# Nanobody design against a NadR/Ttd14 AAA domain-containing protein

The target is a NadR/Ttd14 AAA domain-containing protein from Chloroflexota.

Target sequence: MTNTPPTIAVVGPCASGKSTLIEKLKKRGYTAKHIAQEHSFVPDLWRKRAEPDVLIYLDVSFEESKQRQNISESPKSLYKNQIERLRHAREHADLFLNTTNLTPGEVFQQVQEYINQLKL

Starting nanobody, numbered sequentially along its chain: QVQLVESGGGLVQAGGSLRLSCGASGTSSRIDFMGWYRQASGKQRELVASITYRGRINYADSVKGRFTISRDNAKNTVYLQMNSLKPEDTAVYYCKAIFVSGGTLLHYWGQGTQVTVSS

Modelled complex:
């Protein structure tokens, strides 16, 4: 039996909270990876790059994404391109969590609760 | 209101088979996790098998090779095929579902179905 920690990959559009979640997970001893799927022309980069035990998709609305990035003007087409690049990951995620109305702490709490149920 | 309805439990002789089903109703949301847990008299509830929406499966060591979990995402239904049953498999079997609504994880349990394996 291997005692290798489970690998968690986090994907989502810009400003969905991926980096903050990953840092919180790492502080609790998880192996967590940020996969820049939203910028990739490879549909399943998350799988090829990480082969994760758990795939977490963090979503955010276009308007909230702009607000979090402190951008007043941004073409919605850039956001839509990110969403398209994320399509495969969205279809295969173990957890899909909309972060639009959640704090970073609430996101972490929901993710940790879910992971605990998987008995990894 | 989400409801989990288990079926397929009963009395069976050692070495026999049972197939459990659990259907989730009252939601159009995808269900991110479905699983079977069991609780034998005097013991804590334990995970038997789980399956995620993506199809990632885990089994308890005590059932590997004998039990098979599957799900039908279109029907929000999970199944547990239990083969080569032993008296130690006797327990109440509970279905569990986890999904996200409004940014919050929601946990639902079924009422349980008794499985009794006679020696």
């Amino acid at each position: 039996m291997t005692n290798t920690p489970p690998t968690i990959a986090v994907v989502g559009p810009c400003a969905s909270g991926k980096s903050t979640l990953i840092e919180k997970l790492k502080k609790r001893g998880y192996t967590a990876k940020h996969i820049a799927q939203e910028h990739s022309f490879v549909p399943d980069l998350w799988r090829k790059r990480a082969e994760p035990d758990v795939l977490i998709y963090l979503d955010v609305s276009f308007e909230e994404s702009k607000q979090r990035q402190n951008i007043s003007e941004s073409p919605k087409s850039l956001y839509k391109n990110q969403i398209e690049r994320l399509r495969h990951a969205r279809e295969h995620a173990d957890l899909f969590l909309n972060t639009t109305n959640l704090t970073p702490g609430e996101v972490f709490q929901q993710v940790q609760e879910y992971i605990n149920q998987l008995k990894l | 209101q989400v409801q989990l309805v288990e079926s397929g439990g009963g009395l069976v002789q050692a070495g026999g088979s049972l197939r459990l089903s659990c259907g989730a109703s009252g939601t159009s949301s995808r269900i991110d996790f479905m699983g079977w847990y069991r609780q034998a008299s005097g013991k804590q509830r334990e995970l038997v098998a789980s399956i995620t929406y993506r199809g990632r499966i885990n089994y308890a060591d005590s059932v590997k090779g004998r039990f098979t979990i599957s799900r039908d995402n279109a029907k929000n239904t999970v199944y547990l095929q239990m083969n080569s049953l032993k008296p130690e498999d006797t327990a109440v079997y509970y279905c569990k579902a986890i999904f996200v609504s409004g940014g919050t994880l929601l946990h639902y349990w079924g009422q349980g179905t008794q499985v009794t394996v006679s020696s």

All structures and outcomes here are computed rather than measured, with each design judged at its predicted interface.

## Y53S

The first step, Y53S in CDR2, ranks lower than the starting sequence. Y53 only grazes target E91, yet with serine the binder cannot be placed reliably on the target. So faint a contact does not explain the loss, and the start remains the parent sequence.

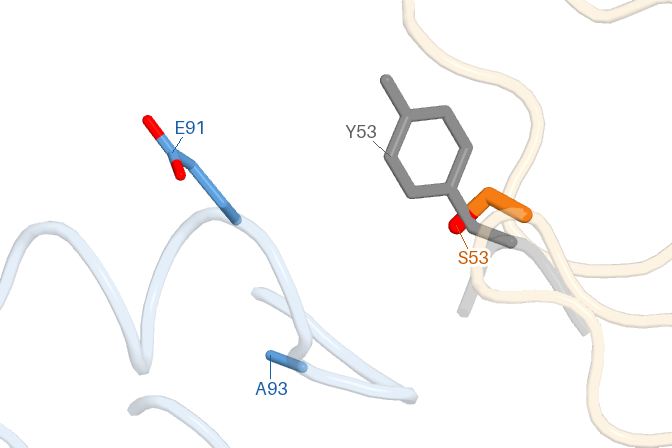
Y53S near target E91 and A93, with the old side chain in gray, the new one in orange and target residues in blue. The close-ups each come from a single predicted structure, whose polar contacts are dashed; the text counts only contacts that most of the models share.

## R56A

R56A, also in CDR2, gives a predicted loss. R56 lies against target D53 and hydrogen-bonds to its backbone, whereas the alanine variant has no dependable docked position. A methyl group is probably too small to cover this part of the target loop, and arginine stays.

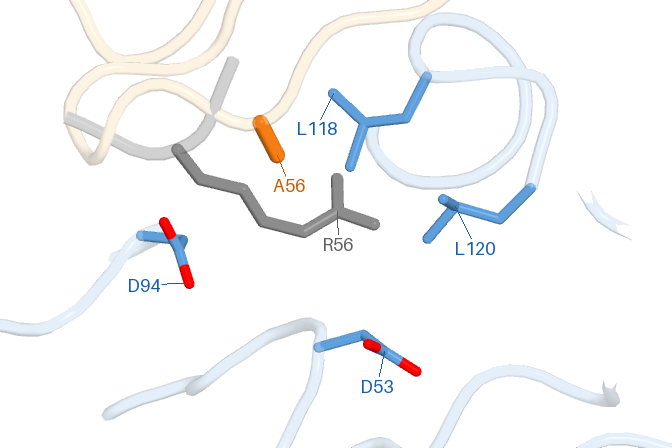
R56A beside target D53, D94, L118 and L120.

## R30W

With R30W in CDR1, the design ranks lower. R30 donates a hydrogen bond to the backbone of target A93, and tryptophan leaves the binder's placement uncertain. A rigid ring may be unable to reach a carbonyl the way flexible arginine can. The replacement is dropped.

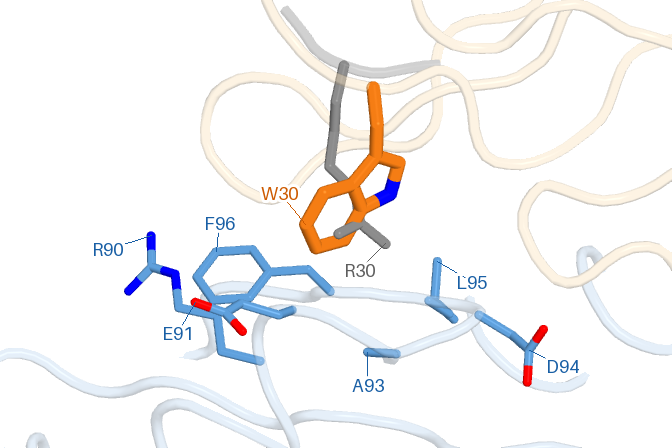
R30W with target R90, E91 and A93 through F96.

## Y53E

The CDR2 replacement Y53E is a predicted loss and is not kept. Tyrosine's light touch on target E91 gives way to a poorly defined complex. Glutamate could be repelled by E91, but neutral serine also loses here, so charge is at most part of the reason.

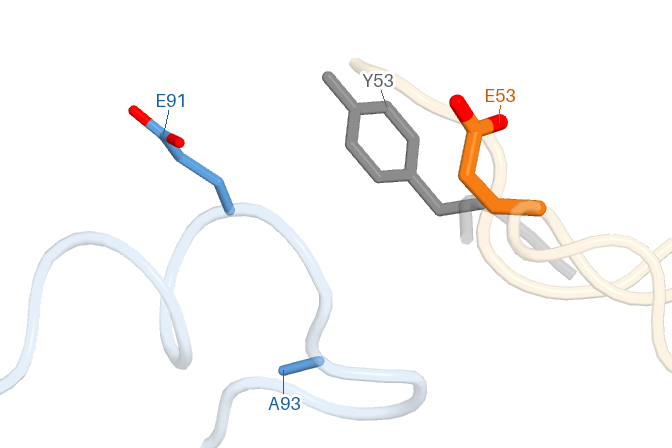
Y53E near target E91 and A93.

## R56I

R56I ranks about level with the parent sequence, which keeps its arginine. The hydrogen bond from this CDR2 position to the target D53 backbone disappears, and isoleucine merely brushes target D53 and D94. Set beside alanine, this suggests that some bulk matters more than the hydrogen bond in the present loop.

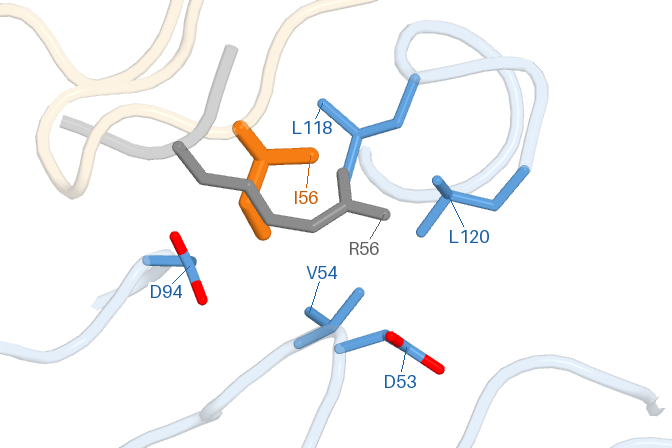
R56I among target D53, V54, D94, L118 and L120.

## V100I

In CDR3, V100I ranks lower. Valine sits at the fringe of target L95, F96 and L97, and one extra carbon leaves the binding arrangement unresolved. Space may be limited, though such light contacts do not establish a clash. V100 is retained.

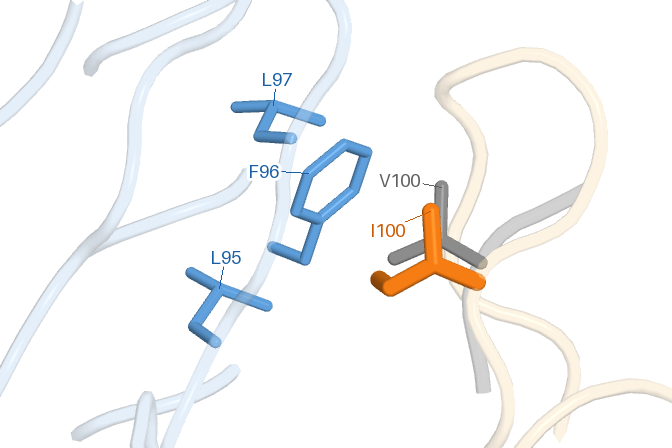
V100I next to target L95, F96 and L97.

## R54K

R54K in CDR2 leaves the ranking essentially unchanged. Lysine preserves arginine's salt bridge to target D94 and its contact with target H92, but loses the hydrogen bond to the target D53 backbone. New packing, of the lysine against D94 and of binder D32 against target L95, may compensate. The parent sequence keeps R54.

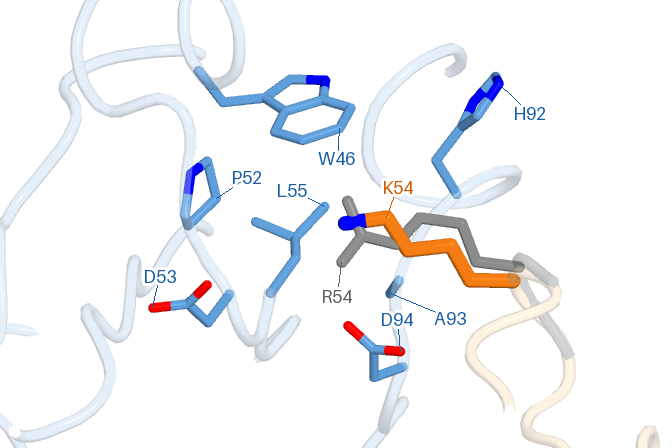
R54K with nearby target residues, including D53, H92 and D94.

## F33L

F33L in CDR1 brings a predicted gain and becomes the parent sequence. Phenylalanine rests against Y114, Q117 and L118 on a target helix, and leucine keeps the latter two. Binder framework residue L47 now meets target L120, while binder D32 loses its backbone hydrogen bond to target Y114 and binder L105 its packing against target Q110. A smaller hydrophobic side chain may seat better on the helix, although the contact changes alone do not account for the gain.

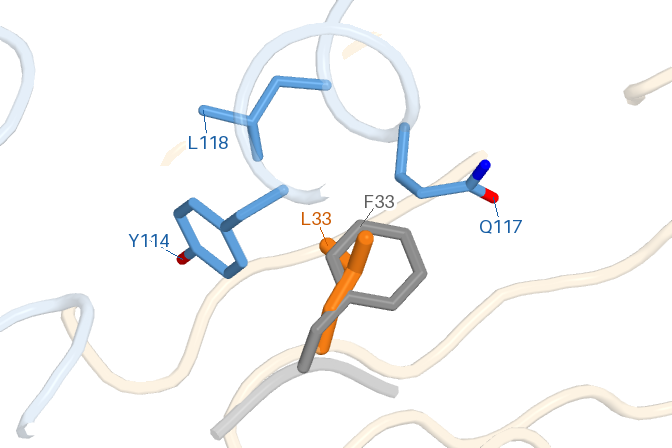
F33L against target Y114, Q117 and L118.

## L105W

L105W in CDR3 ranks far lower and is discarded. L105 nestles against target E113 and Y114 while its backbone hydrogen-bonds to target Q110. With tryptophan, no trustworthy arrangement emerges. The large ring plausibly cannot fit along the helix without displacing that backbone.

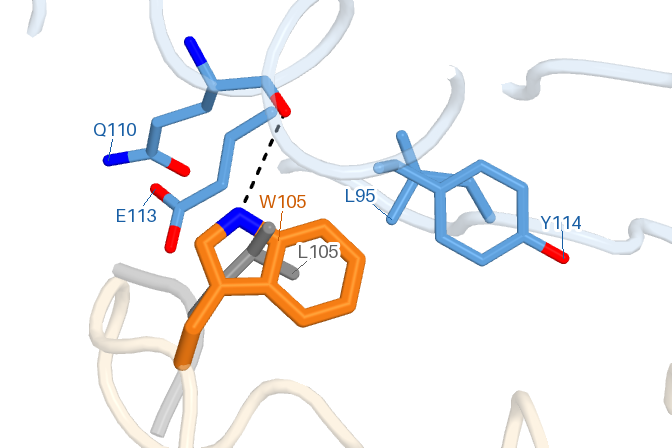
L105W with target L95, Q110, E113 and Y114.

## G102D

G102D makes no appreciable difference to the ranking. Neither glycine nor aspartate holds a consistent contact with the target, so this CDR3 position probably faces solvent, where a charge is easily accommodated. Glycine stays.

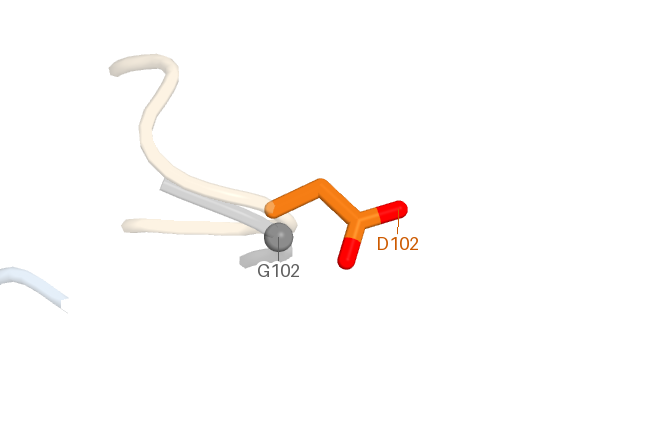
G102D, with no target residue close enough to be drawn.

## R30Y

A large predicted loss follows R30Y in CDR1. In the current parent sequence, R30 hydrogen-bonds to the backbone of target A93 and D94, while the tyrosine variant cannot be docked with confidence. Both aromatic replacements lose, which suggests that arginine's reach and hydrogen-bond donors matter more than size. R30 remains.

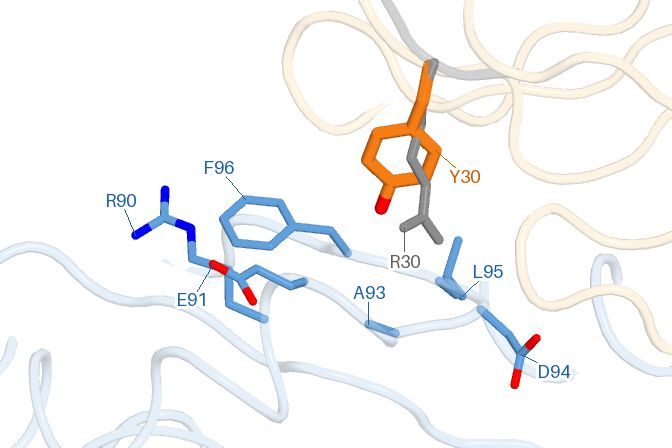
R30Y beside target R90, E91 and A93 through F96.

## G103T

The G103T step in CDR3 ranks lower and is set aside. Glycine skims target L97, N98, L102 and Q110, and threonine makes the binder's position doubtful. A branched side chain may crowd this close approach or disfavor a turn that glycine allows.

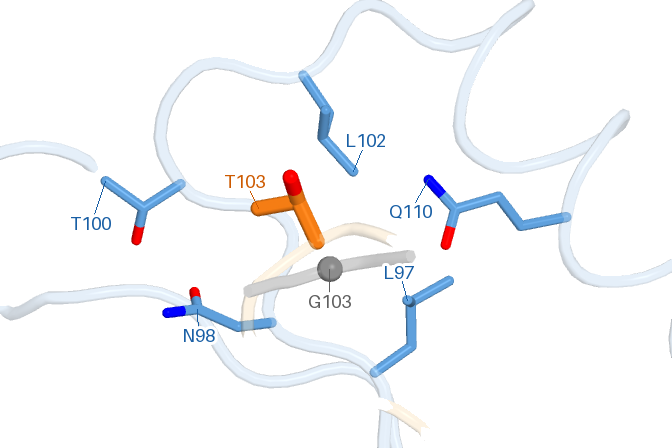
G103T near target L97, N98, T100, L102 and Q110.

## L33N

L33N produces a large predicted loss, so leucine stays in CDR1. L33 presses against target Q117 and L118, whereas asparagine yields no well-defined complex. The two side chains are similar in size, which points to hydrophobic character, shared by leucine and the original phenylalanine, as the likely requirement.

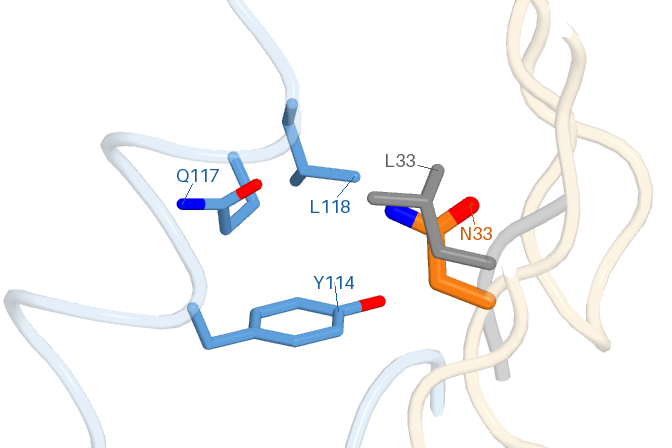
L33N beside target Y114, Q117 and L118.

## Y53R

Y53R in CDR2 ranks far higher and joins F33L in the parent sequence. Where tyrosine grazes target E91, arginine extends to target A93 and D94 too, though still only lightly. The firmer changes are elsewhere: binder R30 gains a hydrogen bond to the target R90 backbone, and binder R54 gains one to the target D53 backbone. A long, positive side chain probably complements this acidic patch in a way that tyrosine, serine and glutamate cannot.

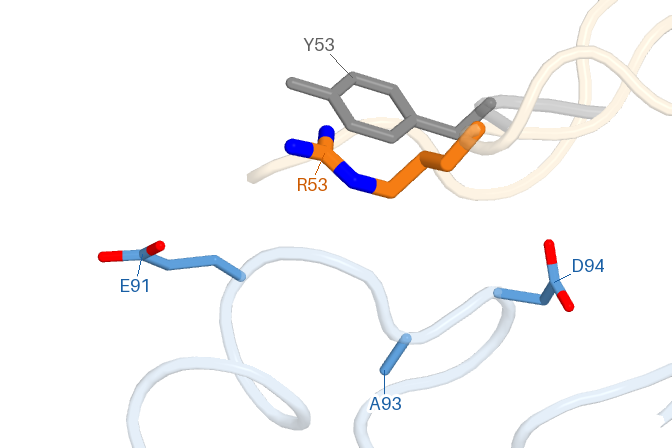
Y53R near target E91, A93 and D94.

## T52R

T52R in CDR2 comes out as a predicted loss. Threonine hydrogen-bonds to target D94. Arginine makes a salt bridge there, reaches target L118 and bonds to the target D53 backbone, but binder R54 loses its own bond to that backbone. The two arginines may compete for one site, so the added contacts bring no benefit. T52 is kept.

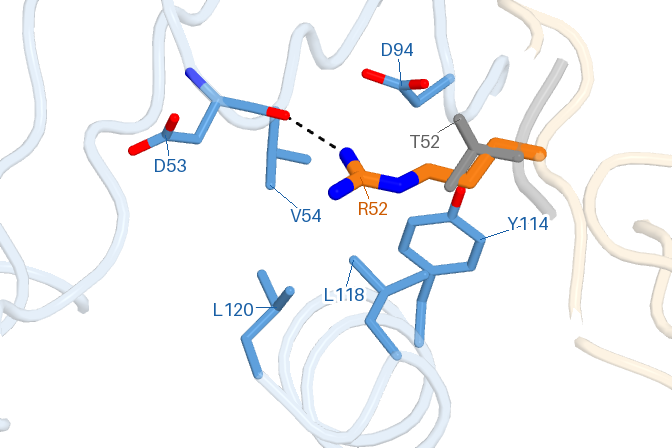
T52R with target residues including D53, D94 and L118.

## R56F

R56F ranks on a par with the parent sequence and is not adopted. At this stage R56 in CDR2 forms a salt bridge with target D53. Phenylalanine gives that up but lies against target P6 and D53, and binder Y37 gains a hydrogen bond to target Q117. As with isoleucine, a bulky nonpolar group seems an adequate substitute in this setting.

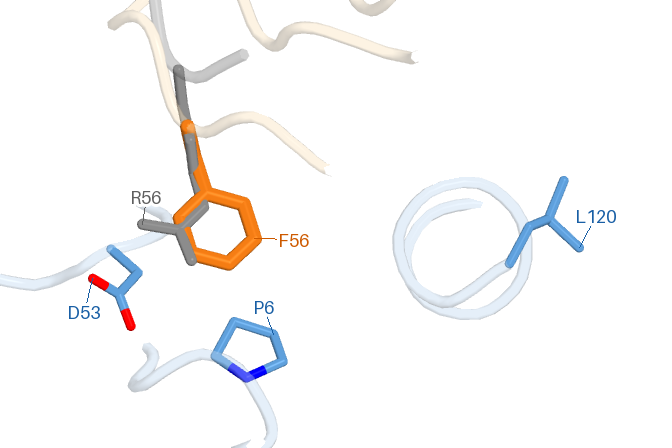
R56F beside target P6, D53 and L120.

## R54G

R54G in CDR2 yields a predicted gain and is carried forward. Arginine's salt bridge to target D94 goes, along with its bonds to the target P52 and D53 backbone and its packing against target W46, H92 and D94. Glycine instead forms a backbone-to-backbone hydrogen bond with target A93.

Binder R30 trades its bond to the target R90 backbone for a backbone hydrogen bond and a salt bridge with target E91. Binder D32 gains a bond to the target F96 backbone, while binder H107 loses its packing against target E113. Removing the side chain may let the loops settle closer to the target, which lysine would not permit.

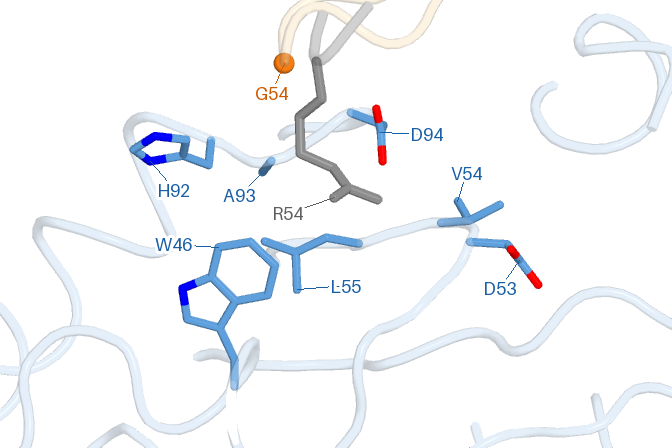
R54G among target residues including W46, D53, H92, A93 and D94.

## R56H

With R56H in CDR2, the design ranks far lower, and arginine is retained. In this parent sequence, R56 hydrogen-bonds to the backbone of target P52 and D53 and forms a salt bridge with target D94, much as binder R54 does before its replacement. Histidine hardly reaches D53 and D94.

Binder R53 also loses a bond to the target A93 backbone, and binder R30 leaves target E91 for target R90 and F96. R56 appears to have inherited a role that the shorter, mostly neutral histidine cannot fill. Isoleucine and phenylalanine are tested only with R54 present, so their tolerance may not carry over.

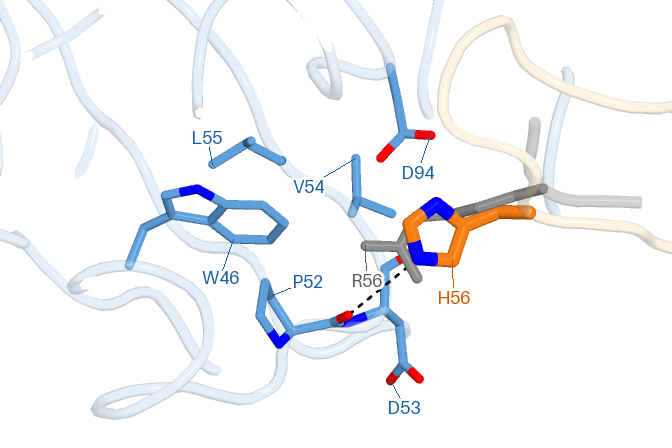
R56H with target residues including P52, D53 and D94.

## The final design

The best design combines F33L, Y53R and R54G. It ranks far higher than the start, and its predicted interface is moderately confident.

Final sequence: QVQLVESGGGLVQAGGSLRLSCGASGTSSRIDLMGWYRQASGKQRELVASITRGGRINYADSVKGRFTISRDNAKNTVYLQMNSLKPEDTAVYYCKAIFVSGGTLLHYWGQGTQVTVSS

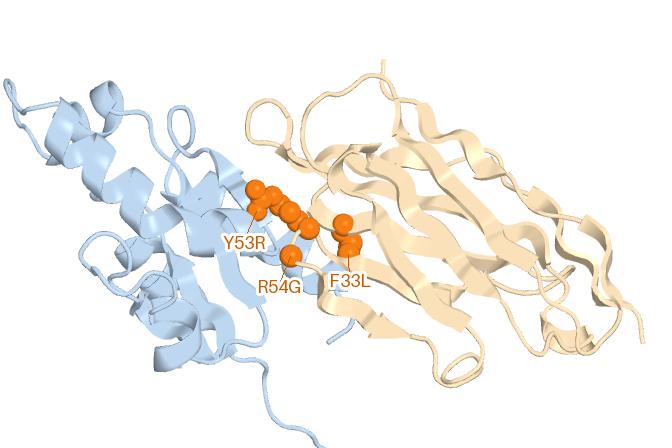
The whole final complex, with the target in pale blue, the binder in pale orange and side chains that differ from the start as orange spheres.

## What this target wants from a binder

Along the target's acidic patch, the predictions favor well-placed arginines that can reach both carboxylates and backbone carbonyls. Binder R30 engages target E91, binder R53 the backbone of target R90 and A93, and binder R56 target P52, D53 and D94. Small residues do best between them, with T52 bonding to target D94 and G54 to the target A93 backbone. More positive charge is not automatically better, since arginine ranks lower at both positions.

Against the target helix, the predictions favor medium-sized hydrophobic side chains: binder L33 on target Q117 and L118, and binder L105 on target E113 and Y114. Binder K96, I98 and H107 also meet this helix, and binder D32 contacts target L95, F96 and Y114, but no step tests alternatives at those positions.

The predictions disfavor aromatics at binder position 30, asparagine at 33, serine or glutamate at 53, alanine or histidine at 56, and added bulk at 100, 103 or 105. Position 102 tolerates aspartate without benefit. Any tolerance is worth rechecking once a neighbor changes, as the shifting contacts of binder R56 suggest.